# Mutational analysis of a minibinder against an imelysin-like protein

A methionine sat at the heart of the target site, on a helix where nonpolar side chains lay between acidic ones. The target was an imelysin-like domain-containing protein from Alphaproteobacteria, and its designed partner was a 90-residue helical minibinder. All structures and changes in binding were computed, and none was measured.

Target sequence: MVELAWWDPDVLTEANIMPATGLATDYLNVFNEAVMLFGLLSDMPDMIEELRNWEPLTYEQHFARSGFQAKDLAILAYQNADPAIKGPFDALSQETCDLLLQAITQAEGLIQKGAPVDDFIAETTMALQSSIMMLDGMVHGGAAGGAQDDIDALFD

Starting binder sequence: MSEEEREEIKEILREIFEIVLEFAPEKDKEALREVVRRVIRLLRRMRPLFASFFSQPLLYEFALELIKQLIKGASEEALRELINKYEERV

Structure prediction before any mutation:
């Protein structure tokens, strides 16, 4: 049995967990899948039915339900991550989930009215991809500065 | 990543390609939705087996672009050019 050595950078690296942060990019696949489905709405409005049931997952929920080989280690490393990294990452993750849920609701409204959706889908996809890139940067130990201000702007 | 893993990833690209071409020759909306469901199921099944590669969104990007081009009536030749470009990125 592999010991859950969340502090060992070689153990983390072999498990596809970034040693600098204790975070894994595998979580971002929650958003990558949703963005793919959302991007299809311009050409396949009926995909709204798949998106309506999209479930936002926290980092821990994602790994607990996943087939990620080192999921228990990923959760433990996350629980022990530096709060200065984990806090902004969790905040942006939550804001990205909220943006996606709000975008799905707005897209559904536009589709039901027969209103043009293409501009909304394009603008929203760009915002989501930007958030995913910032989350990816946080996983790799990039700057967390400005993320809180950006999160507030997204919801105003 | 080993050459064996690269070939396994390229096989996933080819499976996505076959799913999309097999079930979406027409503009039947239910058939297109089933194509998307099958692609998502494939990606969810493969993700735990290739976790290091899935740190990149490449397979999701390919699936999105391929399905969109099919819907827009791209020729099979254009779709094959698309998969070739993605195979070069693996």
């Amino acid at each position: 049995m592999v010991e859950l050595a969340w502090w060992d950078p070689d153990v983390l690296t072999e498990a596809n967990i970034m040693p600098a942060t204790g975070l894994a990019t595998d979580y971002l696949n929650v958003f990558n899948e949703a963005v793919m489905l959302f991007g299809l709405l311009s050409d396949m409005p009926d995909m709204i039915e798949e998106l309506r049931n999209w479930e936002p997952l926290t980092y821990e929920q994602h790994f607990a339900r996943s087939g990620f080989q080192a999921k228990d280690l990923a959760i433990l490393a996350y629980q022990n991550a530096d709060p200065a990294i984990k806090g902004p990452f969790d905040a942006l993750s939550q804001e990205t989930c909220d943006l996606l849920l709000q975008a799905i609701t707005q897209a559904e409204g536009l589709i039901q009215k027969g209103a043009p959706v293409d501009d909304f889908i394009a603008e929203t996809t760009m915002a989501l991809q930007s958030s995913i890139m910032m989350l990816d940067g946080m996983v790799h130990g990039g700057a967390a500065g400005g993320a809180q201000d950006d999160i507030d702007a997204l919801f105003d | 990543m080993s050459e064996e893993e690269r070939e396994e990833i390229k096989e996933i690209l080819r499976e996505i390609f076959e799913i999309v071409l097999e079930f979406a020759p027409e503009k039947d909306k239910e058939a297109l939705r089933e194509v998307v469901r099958r692609v998502i199921r494939l990606l969810r099944r493969m993700r735990p087996l290739f976790a290091s590669f899935f740190s990149q969104p490449l397979l999701y990007e390919f699936a999105l672009e391929l399905i969109k081009q099919l819907i827009k009536g791209a020729s099979e030749e254009a779709l094959r050019e698309l998969i070739n470009k993605y195979e070069e990125r693996v």

In the starting model, the binder's second and third helices covered that methionine, Met36, along with target Leu37, Leu40, Met44 and Met47. Basic binder residues paired with target Glu33, Asp43, Glu49 and Glu50. Each mutant was built from, and compared with, the best design so far, termed the working design.

## Tyr60His and Ile71Trp

Following Tyr60His and Ile71Trp, the binder was predicted to bind far more weakly, and neither mutation was kept. On helix 3, Tyr60 had rested against target Asn32 and Glu33, whereas histidine met Val35 and Met36 and hydrogen-bonded to Gln129. The bulky Trp71 retained target Met44 but lost Asp43. The whole binder shifted, drawing its Val36 away from target Leu40 and Met44. Either mutation could have been responsible.

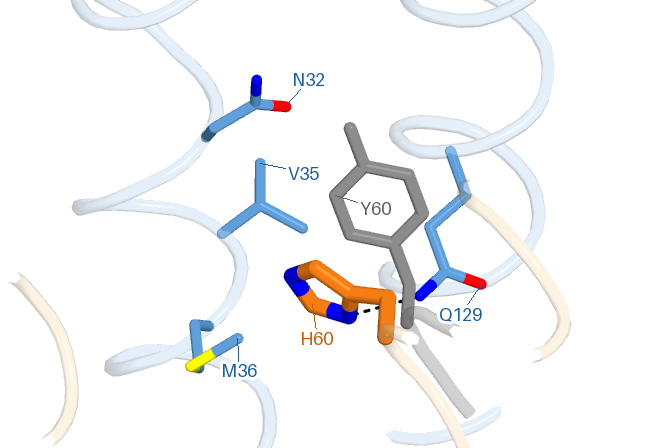
Tyr60His near target Asn32, Val35, Met36 and Gln129 (blue), with the old side chain in gray, the new one in orange, and the old binder superposed on the new pose. These views use one predicted model apiece and draw its polar contacts as dashes; the text counts only contacts that most of the models share.

## Arg37Asn and Tyr60Arg

The predicted effect of Arg37Asn with Tyr60Arg was strongly unfavorable, and the pair was discarded. On helix 2, the short, neutral Asn37 could not preserve the salt bridge to target Glu50. Arg60 still touched target Asn32 but no longer Glu33, despite their opposite charges. Loss of the ion pair and loss of the aromatic ring may each have contributed.

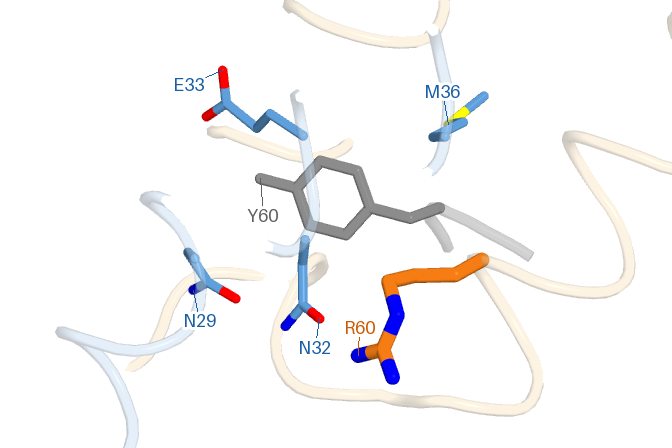
Tyr60Arg beside target Asn29, Asn32, Glu33 and Met36.

## Ala51Gly and Tyr60Phe

Given Ala51Gly and Tyr60Phe, modelled binding dropped sharply, so the starting design stood. Position 51, in a binder loop, only grazed the target with either residue. Phe60 left target Asn32 and Glu33 for Met36 and Gln129, and the binder again moved. The tyrosine hydroxyl may help hold the ring beside polar neighbors, although added loop flexibility from glycine could not be excluded as the cause.

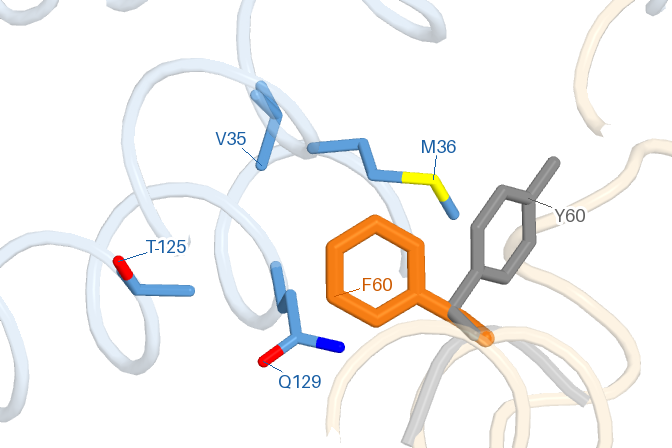
Tyr60Phe with target Val35, Met36, Thr125 and Gln129, the old binder overlaid on the new pose.

## Tyr60Met and Leu64Asp

Tyr60Met and Leu64Asp were expected to leave the binder attached far less tightly, and were rejected. Met60 lay against target Asn32 and Met36 but missed Glu33. A turn further along helix 3, Leu64 had covered target Met36, Gly39 and Leu40, while aspartate made no lasting contact, and the pose changed. A short, charged side chain probably suited that nonpolar surface poorly, but its effect was inseparable from the loss of tyrosine.

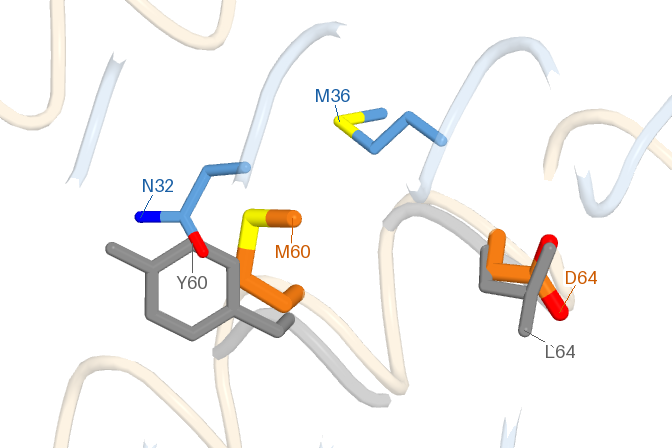
Tyr60Met and Leu64Asp with target Asn32 and Met36, the old binder overlaid on the new pose.

## Val36Met and Lys72Asp

With Val36Met and Lys72Asp, the computed interface was much worse than that of the working design, which was retained. The new methionine on helix 2 kept valine's contacts with target Leu40 and Met47, but exchanged Met44 for the target's own Met36. On helix 3, Asp72 placed a negative charge near target Asp43, which lysine had only brushed. Repulsion was a plausible cause, as was a poorer fit of the longer side chain at binder position 36.

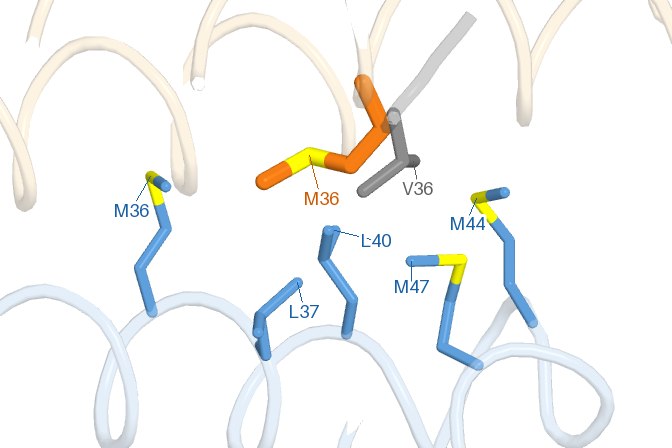
Binder mutation Val36Met among target Met36, Leu37, Leu40, Met44 and Met47.

## Leu42Phe and Pro57Met

Leu42Phe with Pro57Met gave a better predicted binder, which became the working design. Position 42 on helix 2 had no persistent target contact before or after. On helix 3, Pro57 had scarcely reached target Asn32, whereas methionine packed against Phe155. Binder Phe53 also gained target Ile132 and Asp136, and the backbone of binder Ala51 hydrogen-bonded to target Thr25. Replacing a rigid proline may have let this end of the helix settle onto more of the target, although neither mutation was tested alone.

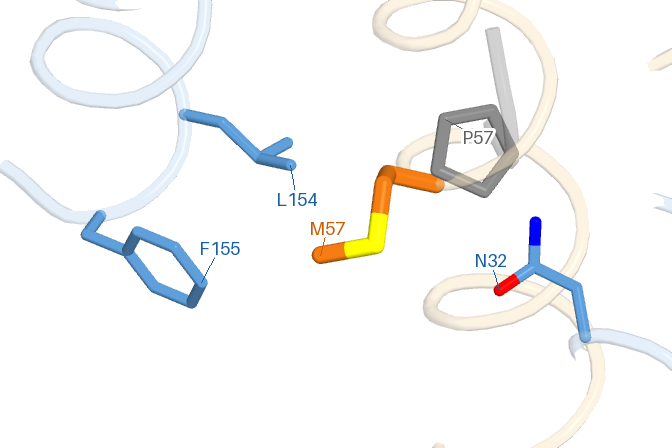
Pro57Met near target Asn32, Leu154 and Phe155.

## Leu58Phe and Leu64Val

After Leu58Phe and Leu64Val, predicted binding was far weaker, and the mutant was set aside. Neither leucine nor phenylalanine at position 58 of helix 3 engaged the target steadily. Leu64 had lain over target Gly39 and Leu40, while valine touched Met36 and Leu40. Valine's shorter reach and lower helix propensity may have mattered, but these modest contact changes did not explain so large a loss.

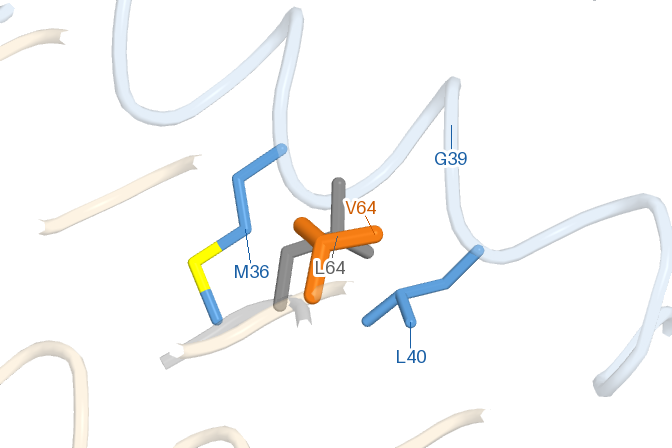
Leu64Val opposite target Met36, Gly39 and Leu40.

## Phe54Lys and Lys68Tyr

The computed effect of Phe54Lys and Lys68Tyr, both on helix 3, was unfavorable, and they were not adopted. Lys68 had formed a salt bridge with target Asp43 and a hydrogen bond to the backbone of Gly39, whereas tyrosine merely leaned on Asp43. Lys54 gave up phenylalanine's faint contact with target Leu154. The lost polar interactions offered one explanation, and a charge introduced near a nonpolar surface offered another.

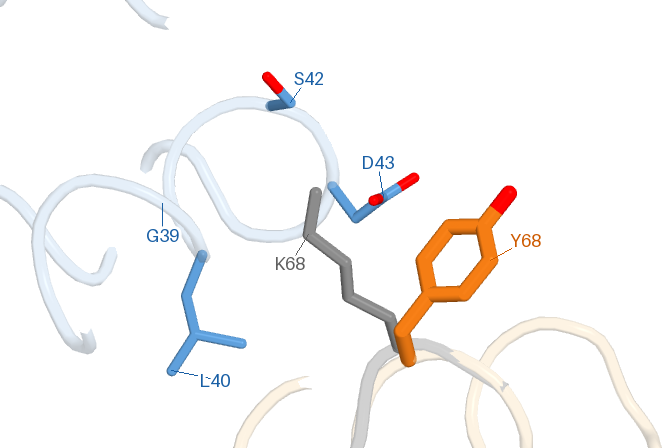
Lys68Tyr beside target Gly39, Leu40, Ser42 and Asp43.

## Ala51Arg and Phe53Leu

With Ala51Arg and Phe53Leu, predicted binding rose, and both were carried forward. In the loop, Arg51 stayed against target Asn16, and its backbone hydrogen bond moved from target Thr25 to Asn16. Early in helix 3, Leu53 kept phenylalanine's contacts with target Leu28, Ile132, Asp136 and Ile151 and added Met133. Binder Met57 also reached target Gln129. The smaller leucine may have fitted this largely hydrophobic patch more closely, but the gain could be assigned only to the pair.

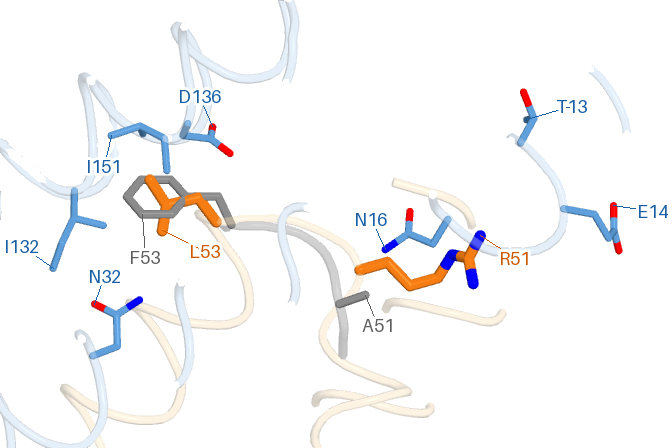
Phe53Leu and Ala51Arg with target Thr13, Glu14, Asn16, Asn32, Ile132, Asp136 and Ile151.

## Leu32Ala and Leu64Glu

Leu32Ala and Leu64Glu were expected to leave binding about as tight as before, so the working design was unchanged. Alanine on helix 2 nearly lost contact with target Met44. Glu64 still covered target Gly39 and Leu40, and binder Lys68 gained a hydrogen bond to the Gly39 backbone. Being longer than aspartate or valine, glutamate may have mimicked leucine through its methylene groups.

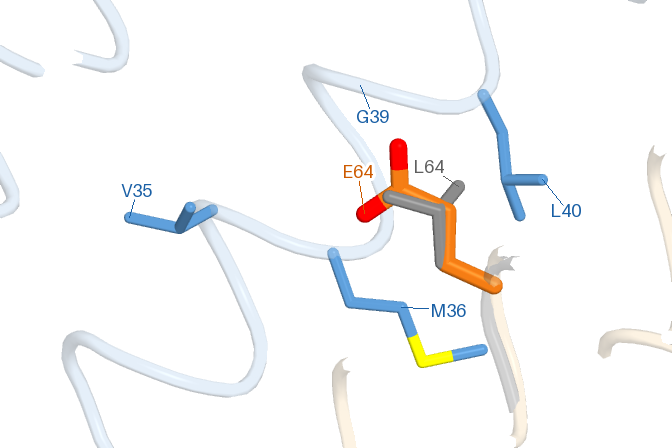
Leu64Glu opposite target Val35, Met36, Gly39 and Leu40.

## Leu32Ala and Lys72Arg

For Leu32Ala with Lys72Arg, the modelled interface was about equal to that of the working design, and the pair was not kept. Ala32 this time maintained contact with target Met44, and Arg72 formed a salt bridge with target Asp43. The new ion pair brought no evident net benefit, perhaps because binder Lys68 already engaged that carboxylate.

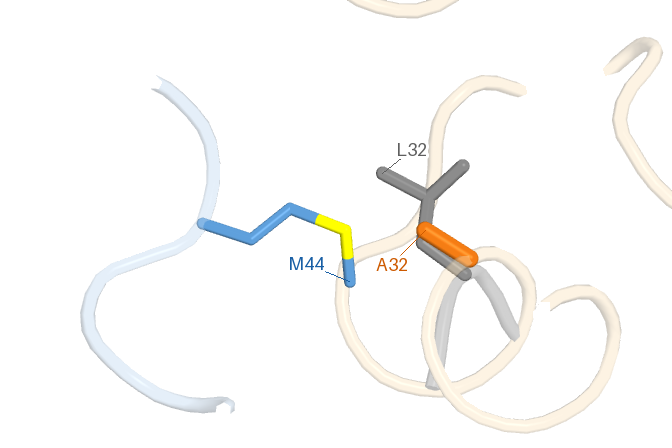
Leu32Ala next to target Met44.

## Arg33Ser and Arg47Val

Arg33Ser and Arg47Val, both on helix 2, produced a poorer predicted binder and were dropped. Ser33 lost the salt bridges to target Glu49 and Glu50. Val47 still touched target Asn29, but could neither hydrogen-bond to its backbone nor pair with target Glu33. Binder Arg51 and Gln56 also lost hydrogen bonds to target Asn16 and Thr25, respectively. Removing positive charge at both ends of this acidic stretch probably contributed.

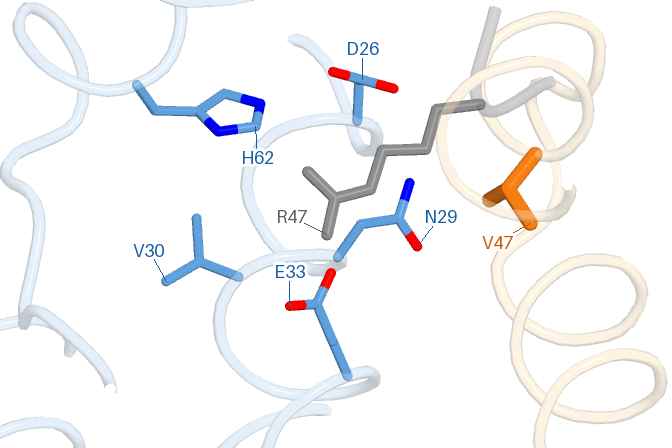
Arg47Val near target Asp26, Asn29, Val30, Glu33 and His62.

## Leu43Ile and Phe54Pro

Following Leu43Ile and Phe54Pro, the binder was computed to bind more weakly, and the mutant was rejected. Ile43 on helix 2 lost only a marginal contact with target Met36. Phe54 by now rested on target Asp150 and Leu154, and proline held neither. Proline, which lacks a backbone amide hydrogen, may also have disturbed the start of helix 3, consistent with lost contacts at binder Arg51 and Gln56.

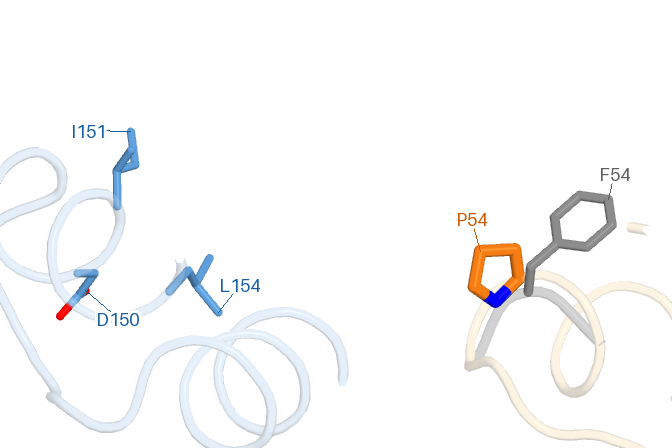
Phe54Pro beside target Asp150, Ile151 and Leu154.

## Lys68Gln and Ile71Thr

The predicted effect of Lys68Gln with Ile71Thr was essentially null, and the working design stood. Gln68 replaced the salt bridge with hydrogen bonds to target Asp43 and the Gly39 backbone, while Thr71 kept target Met44 but lost Asp43. Together with the tyrosine mutant, this suggested that a well-placed hydrogen-bond donor at binder position 68 mattered more than a formal charge.

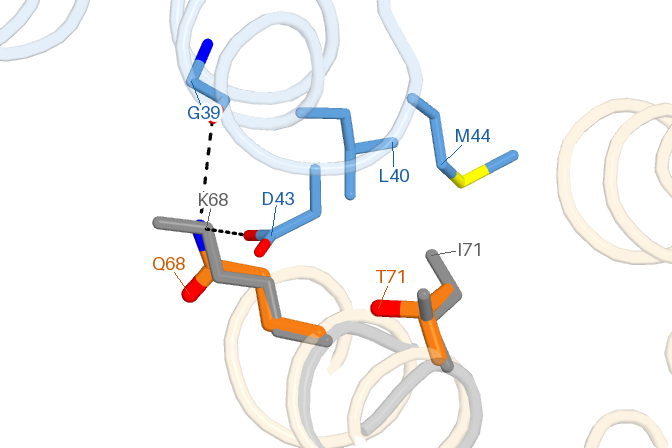
Lys68Gln and Ile71Thr with target Gly39, Leu40, Asp43 and Met44.

## Arg33Glu and Ile40Val

Given Arg33Glu and Ile40Val, modelled binding stayed roughly level, and neither was adopted. Glu33 of the binder gave up the salt bridges to target Glu49 and Glu50 and approached the like-charged Asp46. Further along helix 2, Val40 retained target Glu33 but lost Met36 and Leu37. The contacts did not account for this tolerance, which implied that binder Arg33 was dispensable here.

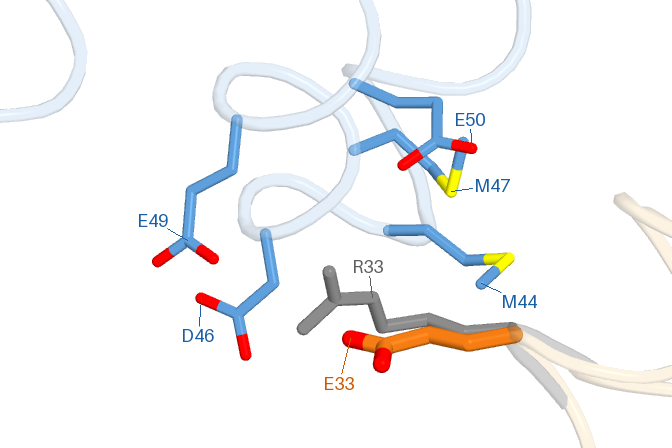
Arg33Glu near target Met44, Asp46, Met47, Glu49 and Glu50.

## Leu58Ile and Arg89Lys

Leu58Ile and Arg89Lys were predicted to leave the binder holding about as tightly, and were not carried forward. Leu58 had packed against target Leu154, and Arg89 on helix 4 had skimmed it. Neither replacement kept a stable contact, suggesting that these peripheral interactions contributed little.

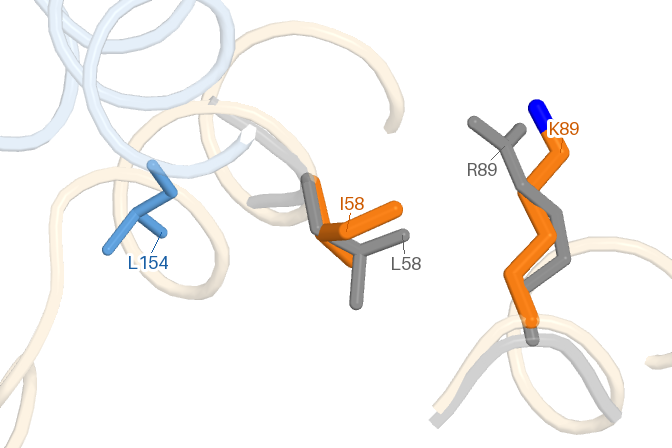
Arg89Lys and Leu58Ile with target Leu154.

## Arg47Ser and Leu64Glu

With Arg47Ser and Leu64Glu, the computed interface was on a par with that of the working design, which was retained. Ser47 traded arginine's interactions with target Asn29 and Glu33 for a hydrogen bond to Asp26, and Glu64 again covered target Gly39 and Leu40. A polar residue at binder position 47 may thus have found an alternative partner where valine could not.

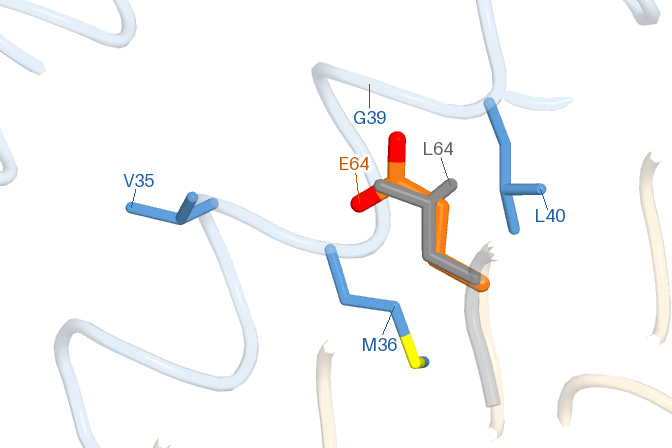
Leu64Glu alongside target Val35, Met36, Gly39 and Leu40.

## The final design and the preferences of the site

The best design overall carried Leu42Phe, Ala51Arg, Phe53Leu and Pro57Met. It was predicted to bind better than the starting design, and its interface was modelled with confidence.

Final binder sequence: MSEEEREEIKEILREIFEIVLEFAPEKDKEALREVVRRVIRFLRRMRPLFRSLFSQMLLYEFALELIKQLIKGASEEALRELINKYEERV

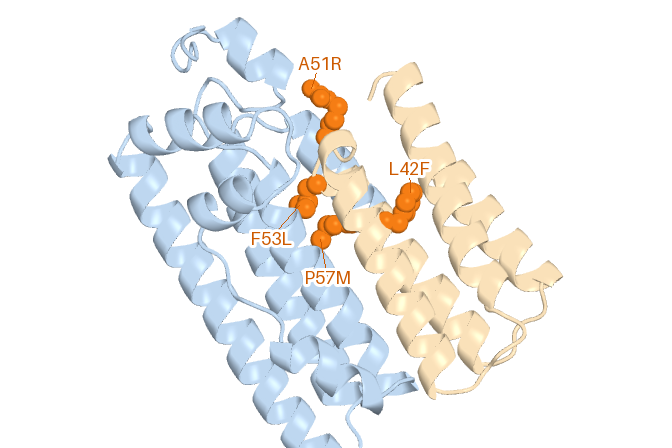
The final complex, with the target in pale blue, the binder in pale orange and the side chains that differ from the start as orange spheres.

Because mutations came in pairs, preferences at single positions remained inferences. The predictions favored a nonpolar core, with binder Val36, Ile40, Leu64 and Ile67 over the target surface around Met36 and Leu40, and Tyr60 beside target Asn32 and Glu33. They also favored a hydrophobic extension, with binder Leu53, Phe54 and Met57 spanning target Leu28, Ile132, Met133, Ile151 and Leu154, and binder Arg51 against target Asn16.

Binder position 64 appeared to need the reach of leucine or glutamate, position 68 a flexible donor such as lysine or glutamine, and position 47 a polar side chain. Binder Arg37 and Arg44 complemented target Glu50 and Glu33, although Arg44 was never varied. Binder positions 32, 33, 40 and 71 each tolerated a smaller residue.

The predictions argued most consistently against replacing binder Tyr60, since every mutant lacking it fared far worse. They also disfavored binders carrying aspartate or valine at position 64, methionine at 36, lysine or proline at 54, tyrosine at 68, an acid at 72 beside target Asp43, or the joint loss of Arg33 and Arg47.